Reading the interface between a minibinder and a Uma2 family endonuclease

An isoleucine in the N-terminal loop of the target, a Uma2 family endonuclease, offers a binder both a greasy side chain to cover and a backbone to pair with. The starting minibinder, 94 residues long, lays its fourth strand along this loop and rests its second helix on the neighbouring surface.

The target sequence is MLQPKLIKLTVRSYMSIPEGDDKRYELIDGELILAPSPVTQHHRISRNLLRALDEFVEPQSLGELFYAPMDVVLSDHDVFQPDILFISNNRLHIIGDRNIQGAPDLVIEILSPSTETRDRDIKLEQYLRFGVREYWLIDPQERTLEVLKAGGHRVRDRAGLSRGDNGHVTHPRRHPGGG

The starting binder is RITPDVSGDLTPEGDGVWRLTLNHPVASDAEEARARRKFARVLDEFGAGPAAIAKEDGVVKAALLFRAPGSREVLRTQLRAVLIDVRYILALPD

A model of the two together, with the target as the first chain:
Amino acid sequence: MLQPKLIKLTVRSYMSIPEGDDKRYELIDGELILAPSPVTQHHRISRNLLRALDEFVEPQSLGELFYAPMDVVLSDHDVFQPDILFISNNRLHIIGDRNIQGAPDLVIEILSPSTETRDRDIKLEQYLRFGVREYWLIDPQERTLEVLKAGGHRVRDRAGLSRGDNGHVTHPRRHPGGG
Amino acid sequence: RITPDVSGDLTPEGDGVWRLTLNHPVASDAEEARARRKFARVLDEFGAGPAAIAKEDGVVKAALLFRAPGSREVLRTQLRAVLIDVRYILALPD
Repeated sequence: MLQPKLIKLTVRSYMSIPEGDDKRYELIDGELILAPSPVTQHHRISRNLLRALDEFVEPQSLGELFYAPMDVVLSDHDVFQPDILFISNNRLHIIGDRNIQGAPDLVIEILSPSTETRDRDIKLEQYLRFGVREYWLIDPQERTLEVLKAGGHRVRDRAGLSRGDNGHVTHPRRHPGGG
Repeated sequence: RITPDVSGDLTPEGDGVWRLTLNHPVASDAEEARARRKFARVLDEFGAGPAAIAKEDGVVKAALLFRAPGSREVLRTQLRAVLIDVRYILALPD
């Protein structure tokens, strides 16, 4: 009746999944989760945000930006594909030929209609646990931005504060390193 | 079948959780000990530990639980990933 426990798949198992099938998966705390295909609005938000961030990052040579699809290996049980990620100059060594081996400084996720709350919450915990310094969560339907920062405390900037201003796609920046 | 000596049964447990049961018939105490060692290695590889190994009616059994909610495509992908590792570990020499 009981005794067996849920297994945790590893990066090795994740990397053994055949690539010819156009489905993308993430490994979240050992569980293989099908990543949703982005819709047109997700693409538009991602592109506009990436452009705005690059306009801030490139002139100051702050680091490198990447965007999905890109595997980010956070642990032997965690491989994520954030929509946008930033890696500062001090951490460029985590950039491998085929994936990112470590926590980016900034991760940005744009919610899709099919994203389960449980999976979202677990991903956030794992990002922060393994060293992501700043996490942005964009909800296109609520038109909100949540910003969470590591560094000894969590700052949770909830969607509710944006009700009246909902519809502002993030304009860039605040200093990513400013905390 | 998984190997000539090991078969597998896949059953739902509810809430998107599936049970893969490995079965190894054994005819002697030596075969039982060998089957238990092989299954313990499989469970250890998945971080599950040896707690889910038992013998019933001359068959050594091990159980693995994994989550594959939603579509049959997710189940197939998960099962394939699990079975690749199971087969590899079962084929290793003692």

All structures and effects described here come from computation, and none was measured in an experiment. Each step mutates the template, meaning the best design so far, and is compared with it.

What happens with A51G, which removes the methyl group from a binder loop residue that grazes the target's Gln3? The predicted effect is neutral, and the template stays. Glycine grazes Gln3 too, so the methyl probably contributes little.

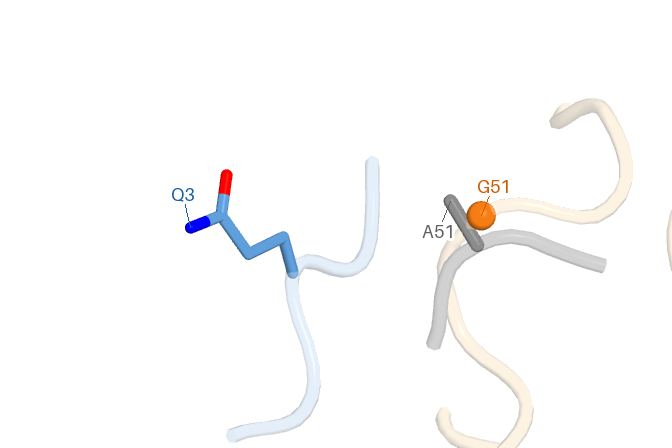
A51G near the target's Gln3, with the old side chain in gray, the new one in orange and target residues in blue. In every panel, a dashed line is a polar contact in that particular model; the discussion ignores those that don't recur across predictions.

Binder Arg80, on the second helix, lies against the target's Pro18. What does R80Q do? It makes no real predicted difference and is not kept. The shorter glutamine only brushes Pro18, which suggests that this contact bears little weight.

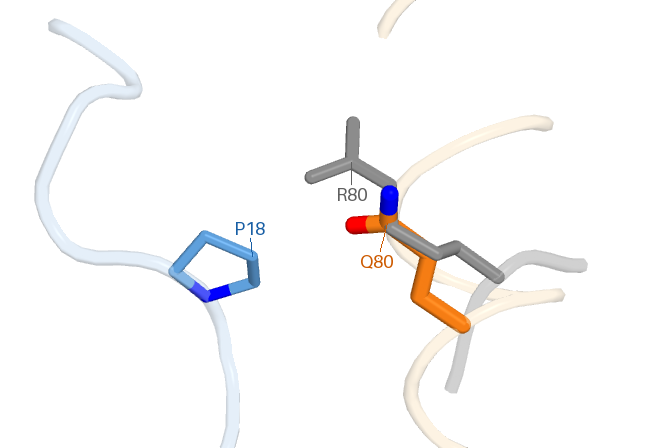
R80Q beside the target's Pro18.

How does A51S fare, placing a hydroxyl where alanine lightly meets the target's Gln3? The prediction is again neutral, so alanine remains. Serine forms a hydrogen bond to the Gln3 backbone, but that may merely replace a bond to water.

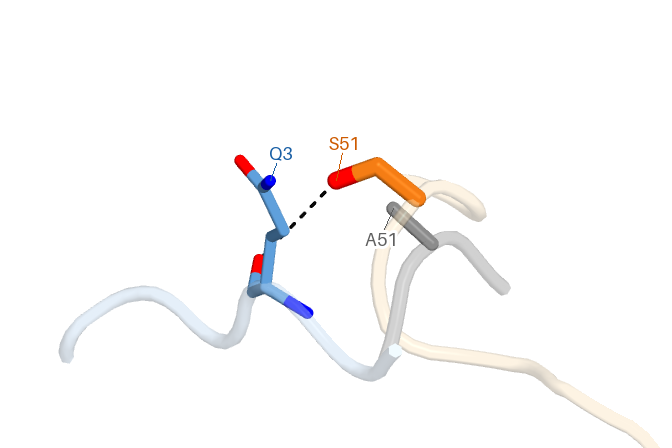
A51S beside the target's Gln3.

Binder Phe46, in a loop, covers the target's Ile7 and Leu9 and shares a backbone hydrogen bond with Lys8. What follows from F46L? The predicted effect is strongly positive, and this becomes the template. Leucine keeps Ile7 and the Lys8 bond while giving up Leu9. Since less contact does better here, the ring may have been too bulky for the loop to settle comfortably.

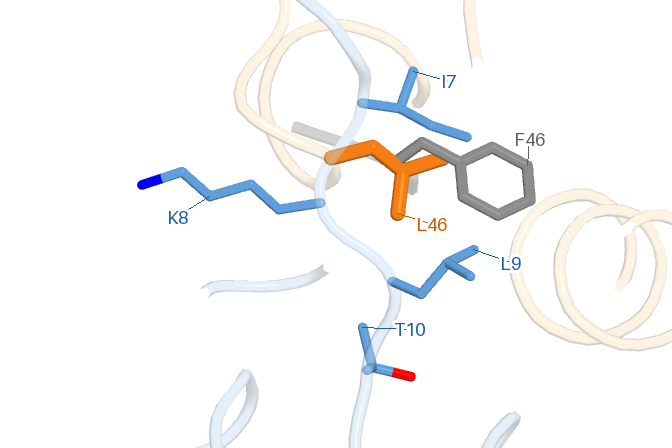
F46L with the target's Ile7, Lys8, Leu9 and Thr10.

On the second helix, binder Val82 nestles against the target's Ile7 and Leu9, while binder Ile89 just reaches the target's Arg12. What do V82N and I89E do together? Their predicted effect is strongly negative, and both are dropped. The binder shifts, Asn82 only skims the target's Ser13, and Glu89 finds no lasting partner. Putting a polar amide on a hydrophobic patch is a plausible cause, though neither mutation is tested alone.

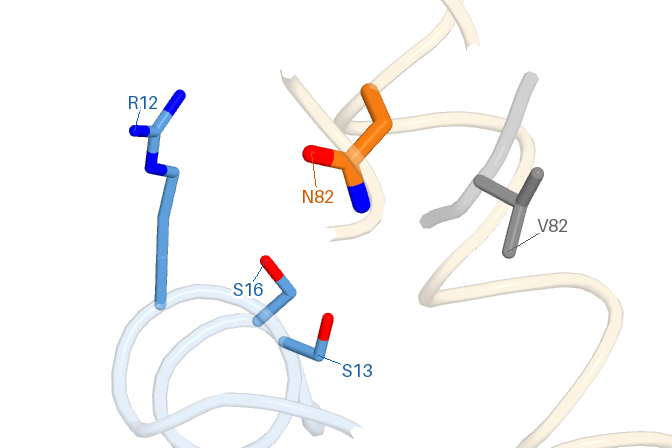
V82N near the target's Arg12, Ser13 and Ser16, with the old binder laid onto the new pose.

What about L64Y, at a fourth-strand leucine that leans on the target's Ile7? The effect is predicted to be negative, so leucine stays. Tyrosine still meets Ile7, while nearby contacts rearrange and binder Val17 loses the target's Leu6. The contacts give no clear cause, though the larger, more polar ring may fit less well.

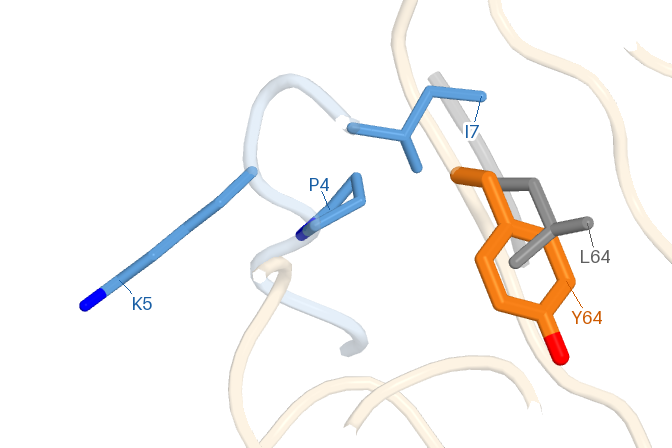
L64Y with the target's Pro4, Lys5 and Ile7.

Binder Val74, on the second helix, has no steady contact with the target. What comes of V74I? The predicted effect is negligible, and the template is unchanged. Isoleucine just brushes the target's Leu34, probably too lightly to matter.

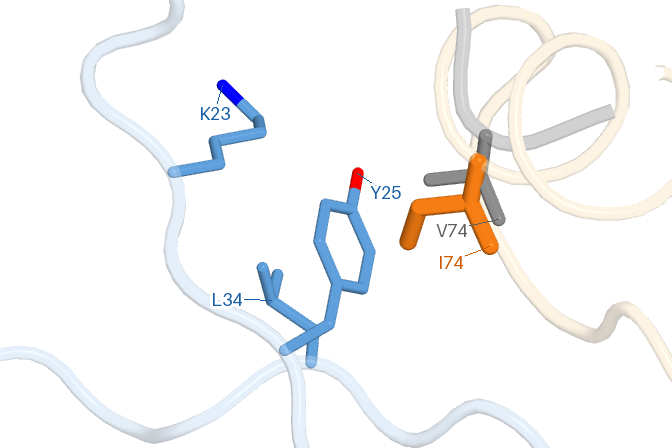
V74I near the target's Lys23, Tyr25 and Leu34.

Binder Ala48, in a loop, grazes the target's Lys5 and Ile7, and binder Ile84, on the second helix, rests on the target's Ser13 and Ser16. How do A48H and I84E fare as a pair? A large negative effect is predicted, and neither is kept. Histidine presses against the target's Pro4, Lys5 and Ile7 and bonds to the backbone of the last two, while glutamate still covers both serines. Burying a charge or crowding the loop could outweigh the added contacts, but this step cannot separate the two.

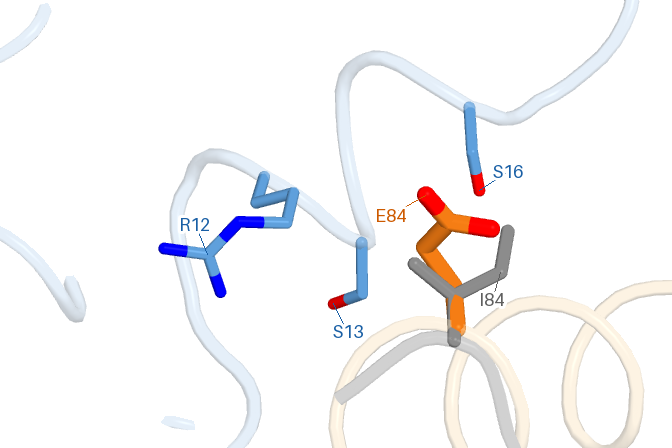
I84E with the target's Arg12, Ser13 and Ser16.

What does A81E do to a second-helix alanine in light contact with the target's Leu9, Ser13 and Leu32? Its predicted effect is strongly negative, and alanine is retained. Glutamate pushes against the target's Leu9, Ser13 and Ile17 and hydrogen bonds to Ser16. That bond probably cannot repay the cost of stripping water from a carboxylate in a tight, largely hydrophobic space.

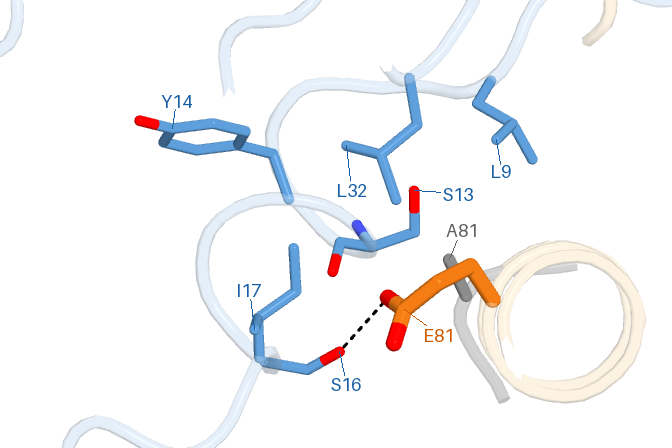
A81E among the target's Leu9, Ser13, Ser16, Ile17 and Leu32.

Binder Gln78, on the same helix, touches the target's Leu32 and hydrogen bonds to its backbone. What if Q78R accompanies A81E? The prediction is strongly negative here too, leaving the template as it is. Arginine keeps the Leu32 contact without the bond, Glu81 makes only glancing contacts, and binder Arg67 loses its salt bridge to the target's Glu31. A81E alone suffices for a large loss, and arginine evidently does not rescue it.

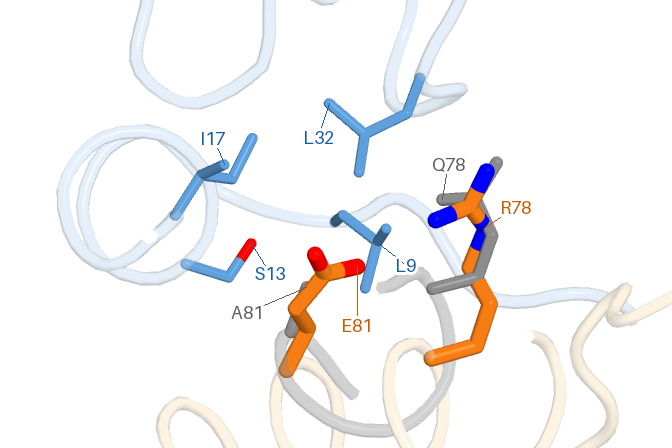
A81E and Q78R with the target's Leu9, Ser13, Ile17 and Leu32.

In the binder's fourth strand, Leu64 meets the target's Ile7, while Leu65 covers the target's Pro4 and Leu6 and pairs with the Ile7 backbone. What results from L64G with L65F? The pair has a negative predicted effect and is set aside. The binder moves, glycine makes no steady contact, and phenylalanine retains only Pro4. Either mutation could have disturbed the alignment of the strand.

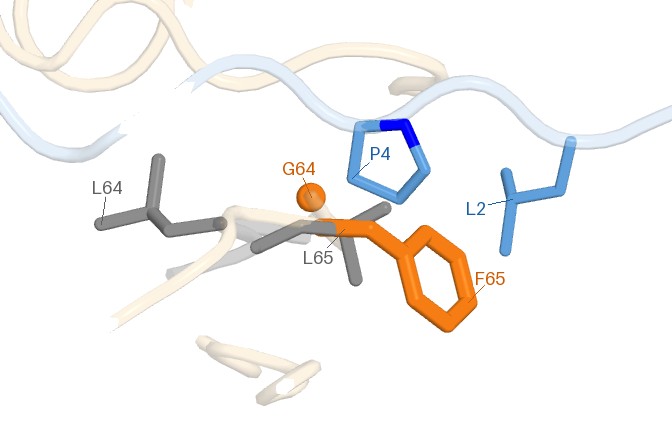
L65F and L64G near the target's Leu2 and Pro4, with the old binder laid onto the new pose.

What does I84N do by itself, replacing the isoleucine that covers the target's Ser13 and Ser16? The predicted effect is negative, and isoleucine stays. Asparagine touches Ser16 and hydrogen bonds to it but lets go of Ser13. Nonpolar coverage seems worth more here than a polar bond, consistent with the earlier pair containing I84E.

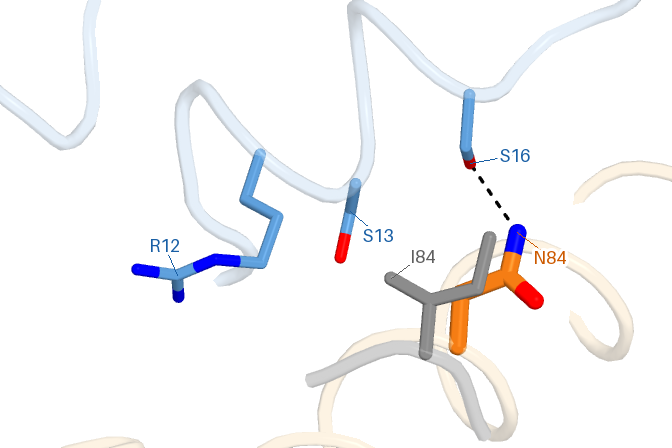
I84N with the target's Arg12, Ser13 and Ser16.

Further along the helix, binder Tyr88 lies against the target's Arg12. How does Y88T compare? It is predicted to be neutral and is not carried forward. Threonine also reaches Arg12, so the ring appears dispensable.

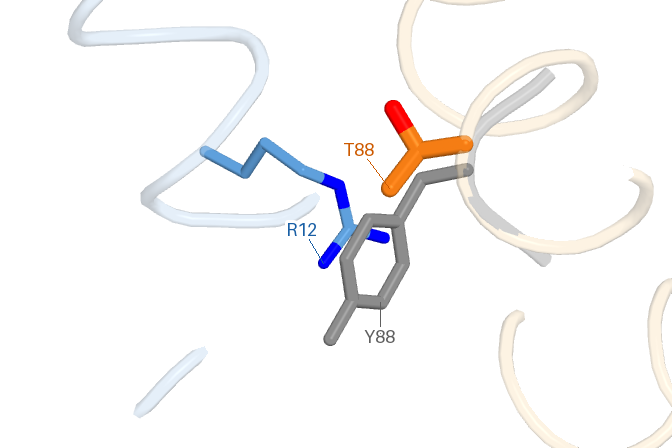
Y88T beside the target's Arg12.

What happens when V74F puts a ring on the helix where valine has no steady target contact? A positive effect is predicted, and Phe74 joins Leu46 in the template. Phenylalanine settles against the target's Tyr25. It probably spans a gap that valine and isoleucine are too short to cross, bringing two aromatic surfaces together.

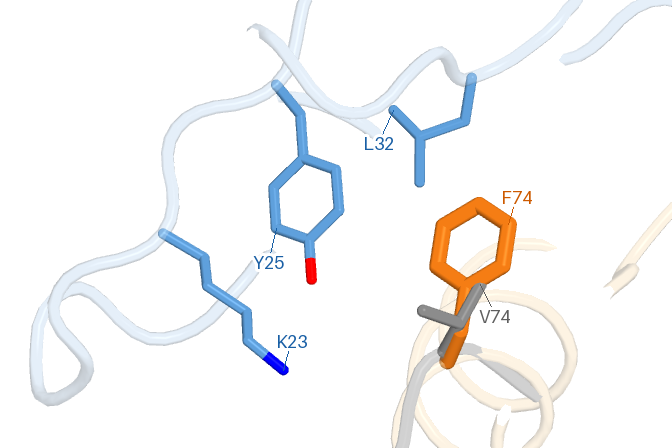
V74F with the target's Lys23, Tyr25 and Leu32.

In this template, the binder's loop residue Ala48 touches the target's Lys5, and its helix residue Thr77 touches the target's Tyr25. What do A48D and T77I bring? Their predicted effect is negative, so both are discarded. Aspartate stays against Lys5 without forming a salt bridge, and isoleucine meets the target's Ile17 as well as Tyr25. These contacts do not explain the loss, and neither mutation can be singled out.

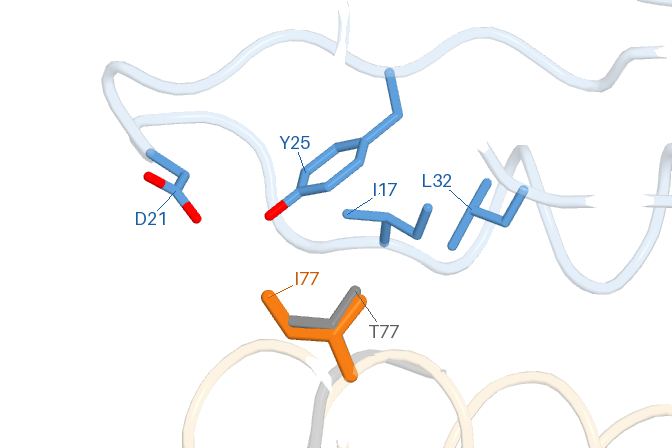
T77I with the target's Ile17, Asp21, Tyr25 and Leu32.

Binder Leu46 covers the target's Ile7 and pairs with the Lys8 backbone, while binder Gln78 rests on the target's Leu32. Where do L46D and Q78T lead? The predicted effect is large and positive, and both enter the template. Aspartate only grazes the target's Lys5 and Lys8, and threonine its Leu9 and Leu32. Elsewhere, binder Ala51 gains a backbone hydrogen bond with the target's Gln3, and binder Phe74 reaches Leu32. Smaller side chains may let their neighbours seat better, and an acid may suit the nearby lysines, but the credit cannot be divided.

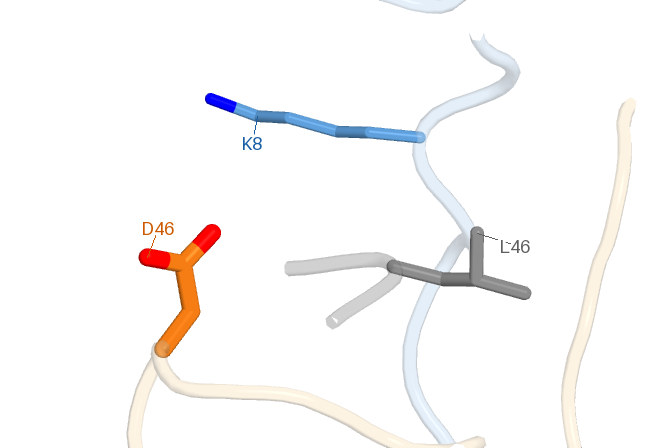
L46D near the target's Lys8, with the old binder laid onto the new pose.

Binder Leu65 now lies along the target's Pro4, Lys5 and Leu6, with backbone bonds to Lys5 and Ile7, and binder Thr77 meets the target's Ile17 and Tyr25. What do L65D and T77V change? Together they are neutral in the prediction, and the template stands. Aspartate preserves the backbone bonds and the contacts with Pro4 and Leu6, while valine keeps threonine's partners. Backbone pairing may matter more than the side chain at position 65, although the mutations could also offset each other.

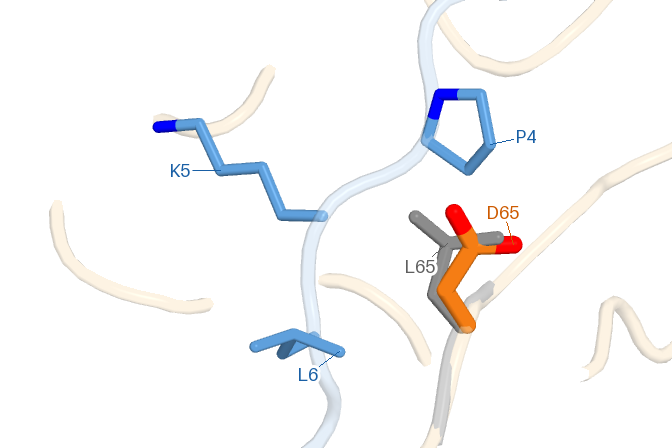
L65D with the target's Pro4, Lys5 and Leu6.

The best design overall carries F46D, V74F and Q78T relative to the start. The combined predicted effect is strongly positive, and the interface is modelled with confidence.

Its sequence is RITPDVSGDLTPEGDGVWRLTLNHPVASDAEEARARRKFARVLDEDGAGPAAIAKEDGVVKAALLFRAPGSREFLRTTLRAVLIDVRYILALPD

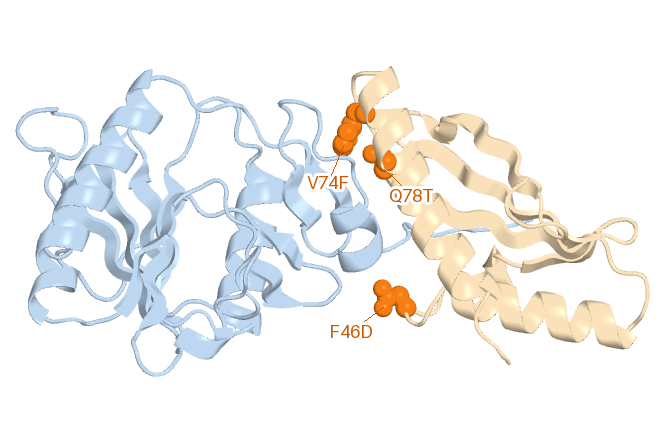
The whole final complex, with the target in pale blue, the binder in pale orange and side chains that differ from the start as orange spheres.

For this target, the predictions favor a binder strand that pairs with the N-terminal loop through the backbone of position 65, with leucine at 64 against the target's Ile7. On the binder helix they favor an aromatic ring at 74 reaching the target's Tyr25, a small residue at 81, and nonpolar side chains at 82 and 84. Position 46 does better without phenylalanine, and best as aspartate combined with threonine at 78. The best model also retains salt bridges from binder Arg67 to the target's Glu31 and from binder Asp85 to the target's Arg12, though neither binder residue is mutated here.

The substitutions tried at binder positions 51, 80 and 88 matter little. The predictions argue against glutamate at 81, tyrosine at 64 and asparagine at 84, and less certainly, since they come in pairs, against asparagine at 82, glutamate at 84, glycine at 64 and larger polar residues at 48.